The target is a SPOR domain-containing protein from a Schekmanbacteria bacterium, possibly just one domain of it, and the starting binder is a nanobody.

Target: MKYTVEAGFFKNEKFAKSQMEMLIRKGFDARVDKIKENRKWFFSVRIGSFESEKDAVEILEKLRIDVRLKGKIVKI

Starting nanobody: EVQLVESGGGLVQAGGSLRLSCVASGILSSNAVLAWYRQPPGNERDWVATIEKDETEYADSVKGRFTVSRDNAKNTLYLQMNSLEPEDTATYYCWDMSDDIWGQGTLVTVSS

Co-folded model of the target and the binder:
Amino acid sequence: MKYTVEAGFFKNEKFAKSQMEMLIRKGFDARVDKIKENRKWFFSVRIGSFESEKDAVEILEKLRIDVRLKGKIVKI
Amino acid sequence: EVQLVESGGGLVQAGGSLRLSCVASGILSSNAVLAWYRQPPGNERDWVATIEKDETEYADSVKGRFTVSRDNAKNTLYLQMNSLEPEDTATYYCWDMSDDIWGQGTLVTVSS
């Protein structure tokens, strides 16, 4: 079971890509994943892939401190 | 260096309206992705709205009540807030998502 950190969740792909690019410049391992929810497509800005929830929590805290974003942990 | 300064916050009764402004002190790209966030007392910052050119996206909790807009000639981002509820009480921040630049915030208090 793996975990990731979701920094943002957008209907507009351009918004997700802009956040991803900013996070990459800040040193985060960010990507945009296309997610289907309630028969609609969304774009999730995600950071890393971790085997342990503890490692994901560390990234979540870095996100809050360095970028002031709330974020959340998502199972993948 | 770009700085963002919010204004327009204050005390308003439930059902009222406010317009927030966010003025940039430098040159914002016309392609900049800009956002409004809010921080309720004792809580973390929650997303409110995002704008790039004419494309907008809103949090479900504010959709239909809030409108984000941009005046490039004035280097200003606006948030028109209508039908305000006590749950909208927060410090409102503007954010340049592309460059990770935050304003200092403006307090909105909605009384019942």
């Amino acid at each position: 079971m793996k975990y990731t950190v979701e920094a943002g969740f957008f209907k507009n792909e351009k918004f997700a890509k802009s956040q991803m690019e900013m996070l990459i410049r800040k040193g985060f391992d960010a990507r945009v994943d296309k997610i289907k929810e309630n028969r609609k497509w969304f774009f999730s800005v995600r950071i890393g892939s971790f085997e342990s929830e503890k490692d994901a929590v560390e990234i979540l805290e870095k996100l809050r401190i360095d970028v002031r974003l709330k974020g959340k942990i998502v199972k993948i | 260096e770009v700085q963002l300064v919010e204004s327009g916050g204050g005390l308003v009764q439930a059902g009222g309206s406010l317009r927030l402004s966010c003025v940039a002190s430098g040159i914002l790209s016309s392609n900049a992705v800009l956002a409004w966030y809010r921080q309720p007392p004792g809580n973390e910052r929650d997303w409110v709205a995002t704008i790039e050119k004419d494309e907008t996206e809103y949090a479900d909790s504010v959709k239909g009540r809030f409108t984000v807009s941009r005046d490039n000639a004035k280097n200003t981002l606006y948030l028109q807030m209508n039908s305000l509820e006590p749950e909208d009480t927060a410090t409102y921040y503007c954010w340049d998502m592309s460059d990770d630049i935050w304003g200092q915030g403006t307090l909105v208090t909605v009384s019942s």

Numbering runs sequentially along each chain, without an antibody scheme. Every structure and binding effect here is predicted, not measured.

The nanobody's CDR1 and CDR2 sit around the target's helical Phe15 and the neighboring Lys11–Asn12 loop. CDR3 follows the helix to Met22, Arg25 and Lys26, while the framework meets the target from Arg64 to Lys70. Each trial changes the parent, meaning the best design so far.

## Trial 1: Both ends of the helix

What do E55D, W95F and D100E do together? The variant scores above the start and becomes the parent. The shorter Asp55 trades a hydrogen bond to the target's Asn12 for a salt bridge to Lys14. The longer Glu100 keeps the bridge to the target's Lys26 and also reaches Val67. Phe95 only grazes the target's Met22, where tryptophan lay against both Met22 and Leu69. No single change can claim the credit.

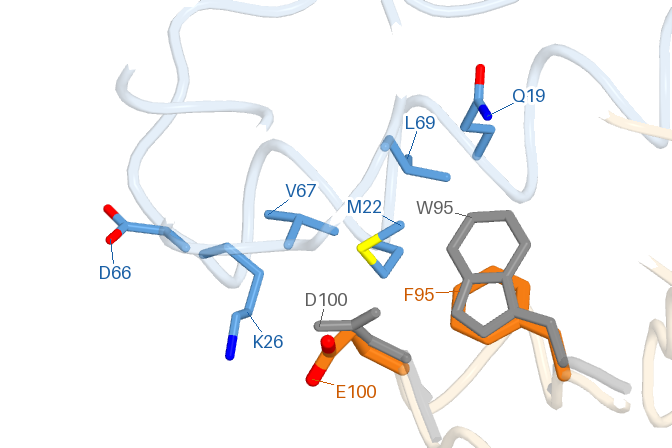
D100E and W95F near the target's Met22, Lys26, Val67 and Leu69, with old side chains gray, new ones orange and target residues blue. In every panel, a dashed line is a polar contact in that particular model; the description keeps to bonds found in a majority of the models.

## Trial 2: One methyl group

How does T50S fare? It underperforms the parent in silico. Serine still touches the target's Phe15, but threonine's extra methyl may fit the ring more snugly. Elsewhere, the binder's Glu100 loses the target's Val67, though CDR3 gains contact with Met22.

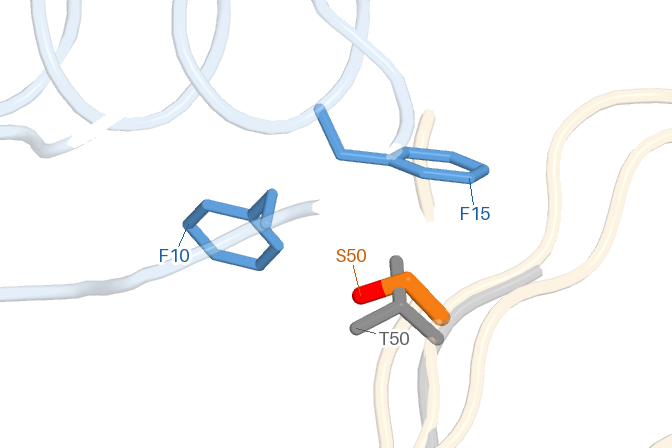
T50S beside the target's Phe10 and Phe15.

## Trial 3: Acids to amides

What about E52Q with E57N? The pair scores far below the parent, and no reliable pose emerges. In the parent, Glu52 forms a salt bridge with the target's Lys14, while Glu57 hydrogen-bonds to the backbone of Lys11 and Asn12. Asparagine, shorter and neutral, may struggle to reach that backbone, but the two changes cannot be separated here.

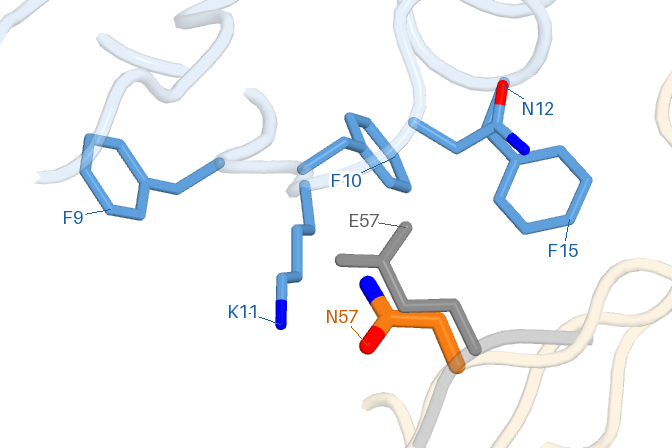
E57N with the target's Phe10, Lys11, Asn12 and Phe15.

## Trial 4: Glycine in CDR2

What happens with E52G alone? It outperforms the parent in silico and is carried forward. Glycine gives up the salt bridge to the target's Lys14 and most of the contact with Phe15. However, the binder's Asp55, already paired with Lys14, now hydrogen-bonds to the target's Asn12 and rests against Phe15. Removing a side chain seems to let its neighbor settle in.

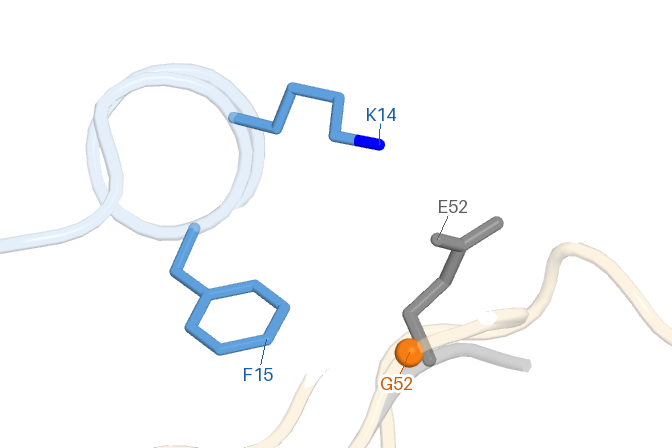
E52G next to the target's Lys14 and Phe15.

## Trial 5: Rearranging charges

How do G52E, E57R and F95L compare? Together they score far below the parent, with no dependable pose. The first undoes the previous gain, and the third removes a ring that only brushes the target's Met22. Arg57 is a plausible culprit too, since it cannot accept backbone hydrogen bonds as glutamate does and would bring positive charge near the target's Lys11.

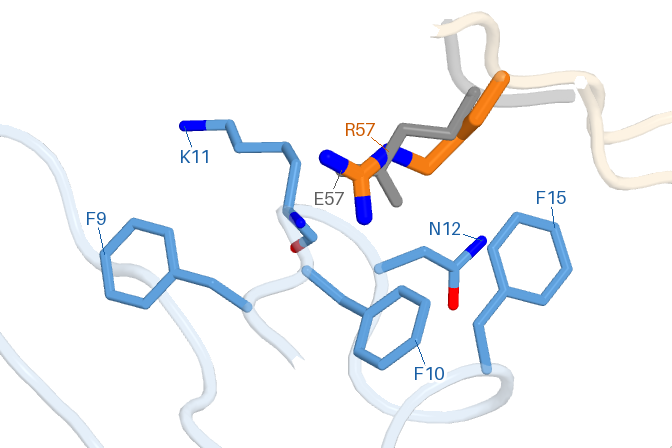
E57R with the target's Phe10, Lys11, Asn12 and Phe15.

## Trial 6: More hydrophobic surface

What comes of V33Y, S98L and E100I? This variant underperforms heavily in silico. Tyr33 meets the target's Phe15 and Ser18 as valine did, and Leu98 keeps the backbone hydrogen bond to Arg25. Ile100 still touches the target's Met22, but loses Val67 and cannot form a salt bridge with Lys26. That lost pairing may contribute, as may the bulk at 33.

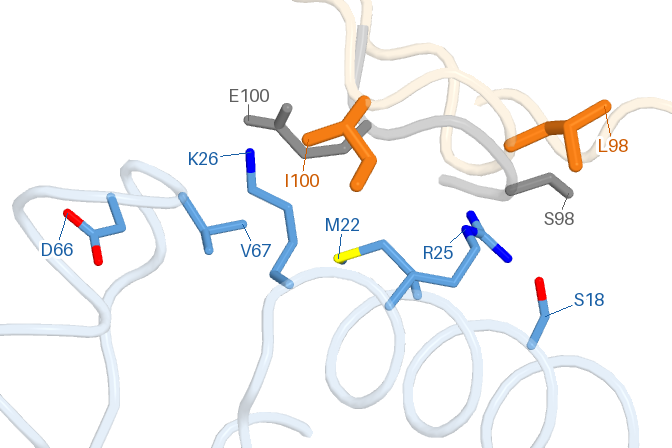
E100I and S98L near the target's Met22, Arg25, Lys26 and Val67.

## Trial 7: Resizing side chains

Where do T50Y, D55E and S98G land? They score far below the parent. Tyr50 reaches the target's Phe10 as well as Phe15, but the binder's Trp47 loses Phe10, perhaps crowded out. Glu55 keeps the salt bridge to the target's Lys14 but drops the hydrogen bond to Asn12. Gly98 retains the backbone bond to the target's Arg25.

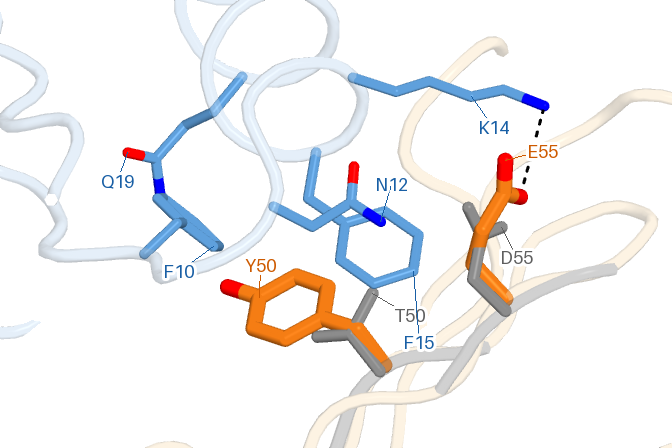
D55E and T50Y with the target's Phe10, Asn12, Lys14 and Phe15.

## Trial 8: Proline and isoleucine

What is the effect of V33P with M97I? The parent scores above this pair. Pro33 keeps valine's contacts with the target's Phe15 and Ser18, and Ile97 adds Ser18 to methionine's contact with Gln19. The binder's Trp47 again leaves the target's Phe10. Both new residues are less flexible, which might hamper the fit.

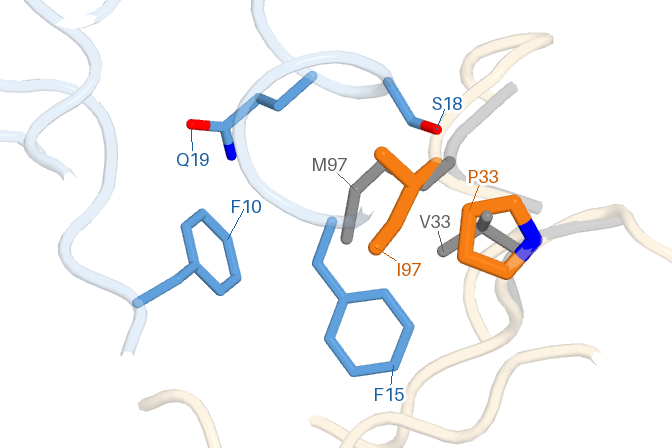
M97I and V33P beside the target's Phe10, Phe15, Ser18 and Gln19.

## Trial 9: An added hydroxyl

Does F95Y matter? It scores far below the parent. Phenylalanine skims the target's Met22, and tyrosine skims Leu69 as well, while the binder's Trp47 loses the target's Phe10. These small shifts hardly explain the drop. One possibility is that the hydroxyl sits in hydrophobic surroundings without a partner.

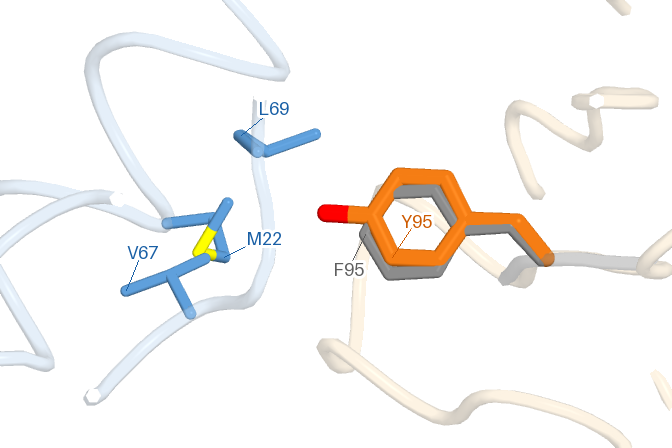
F95Y near the target's Met22, Val67 and Leu69.

## Trial 10: Acid to aromatic

How does D55F perform? It underperforms badly in silico, and its placement becomes uncertain. Aspartate hydrogen-bonds to the target's Asn12 and pairs with Lys14. A phenyl ring can do neither, so this spot appears to need polar chemistry despite the target's nearby Phe15.

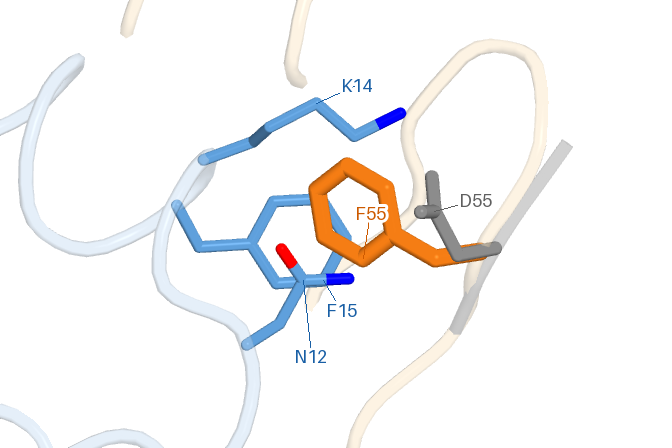
D55F, laid onto the parent's pose, with the target's Asn12, Lys14 and Phe15.

## Trial 11: Across two loops

What do T50S, E57P and E100I yield? The combination scores far below the parent, without a trustworthy pose. T50S has already lost ground alone. Proline's side chain cannot make Glu57's hydrogen bonds to the target's backbone, and isoleucine cannot pair with the target's Lys26. All three may contribute.

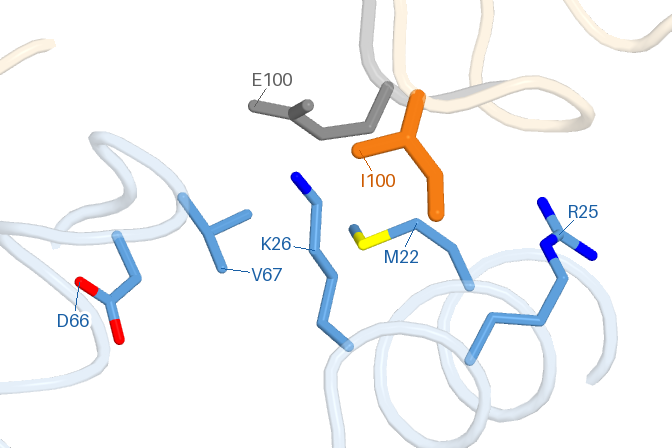
E100I with the target's Met22, Arg25, Lys26 and Val67.

## Trial 12: A longer acid

Does D99E make a difference? It scores level with the parent, which stays. Either acid makes only glancing contact with the target's Arg25, so the extra length probably has little to act on.

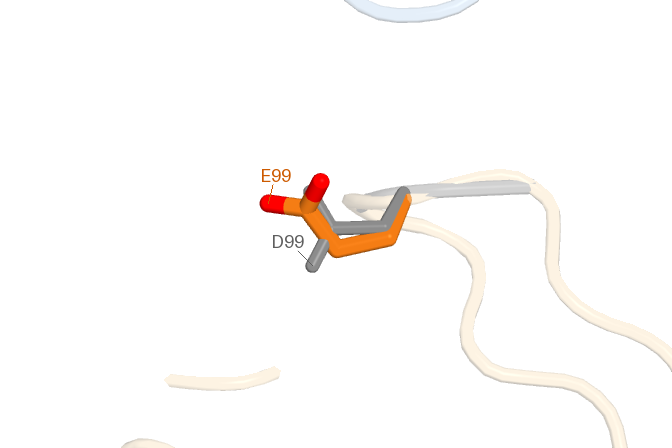
D99E, with no target residue close enough to draw.

## Trial 13: A polar swap

And I51T? The result is roughly a tie in silico, so isoleucine remains. Both residues just brush the target's Phe15. A hydrogen bond appears between the binder's Ser98 and the target's Ser18, without evident benefit.

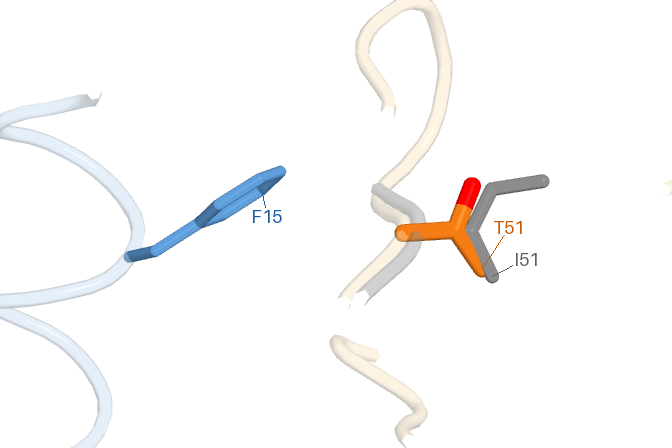
I51T near the target's Phe15.

## Trial 14: Leucine, tyrosine and glycine

How do T56L, F95Y and S98G do together? They underperform the parent by a wide margin in silico. Leu56, like threonine, hardly meets the target's Phe15, and Gly98 keeps the backbone bond to Arg25. Tyr95 again grazes the target's Met22 and Leu69. Since F95Y alone causes a large drop, it could account for this one.

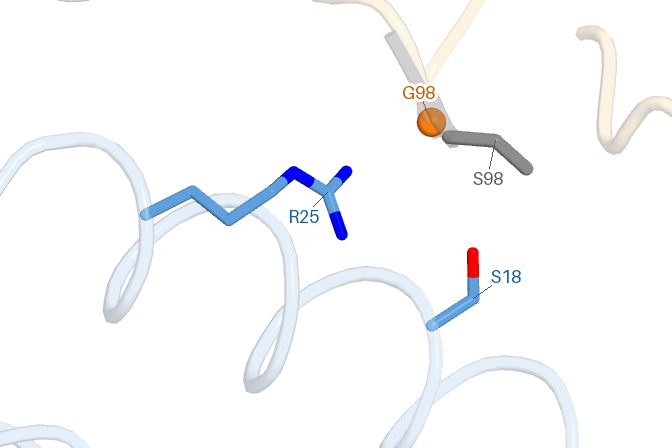
S98G beside the target's Ser18 and Arg25.

## Trial 15: A charge in CDR1

What does V33D do? It scores far below the parent and leaves no convincing pose. Valine lies against the target's Phe15 and Ser18. Aspartate would have to shed water to put its charge against that aromatic ring, which is probably costly.

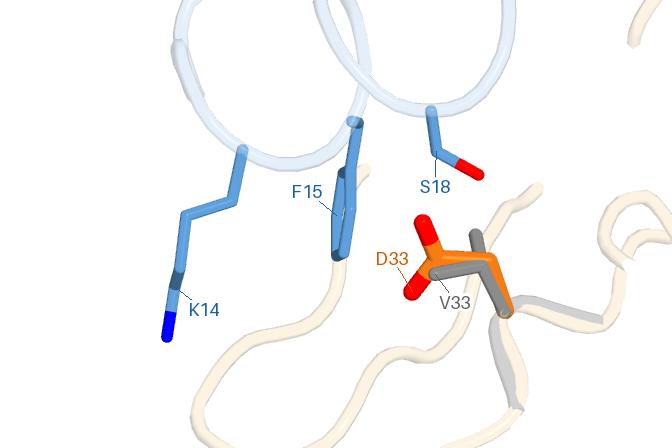
V33D, laid onto the parent's pose, with the target's Lys14, Phe15 and Ser18.

## Trial 16: Asparagines in CDR3

What follows from S98N with D99N? The pair outperforms the parent in silico and is kept. Asn98 holds the same backbone hydrogen bond to the target's Arg25, and Asn99 remains at its fringe. The contacts do not explain the gain, and neither change is tested alone.

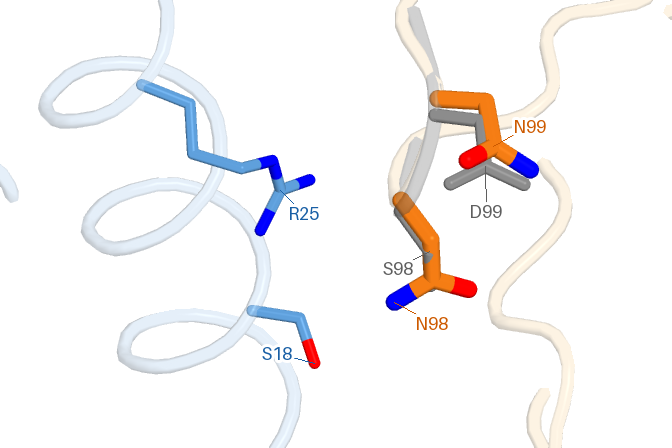
S98N and D99N with the target's Ser18 and Arg25.

## The resulting design

That last variant is the best overall. It carries E52G, E55D, W95F, S98N, D99N and D100E, scores far above the start, and has a confidently predicted interface.

Final nanobody: EVQLVESGGGLVQAGGSLRLSCVASGILSSNAVLAWYRQPPGNERDWVATIGKDDTEYADSVKGRFTVSRDNAKNTLYLQMNSLEPEDTATYYCFDMNNEIWGQGTLVTVSS

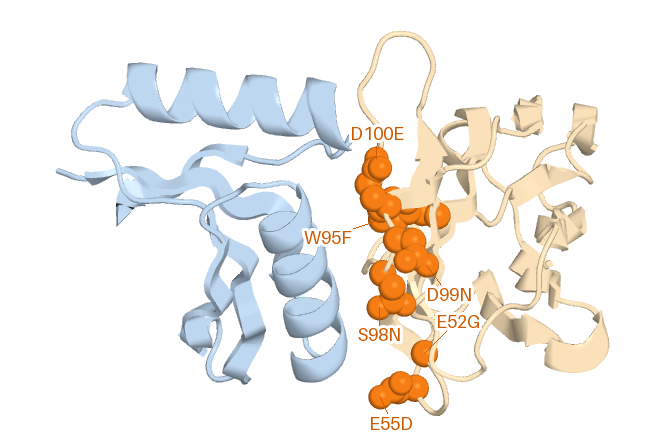
The final complex, with the target pale blue, the binder pale orange and side chains that differ from the start as orange spheres.

## What this target wants

The predictions favor compact, uncharged side chains against the target's Phe15, namely the binder's Val33 and Thr50, with glycine leaving room at 52. They favor acids alongside: Asp55 for the target's Asn12, and Glu57 for the backbone of Lys11 and Asn12. Every variant replacing Glu57 loses its pose, though each carries other changes.

In CDR3, the favored arrangement has Phe95 near the target's Met22, Met97 against Phe10, Ser18 and Gln19, asparagines at 98 and 99 by Arg25, and Glu100 pairing with Lys26. In the framework, Glu44 and Asp46 pair with the target's Arg64 and Lys70, Trp47 covers Phe10, and Tyr37 and Trp102 meet Leu69, although no trial tests these positions.

The clearest things to avoid, according to the predictions, are aspartate at 33, serine at 50, phenylalanine at 55 and tyrosine at 95.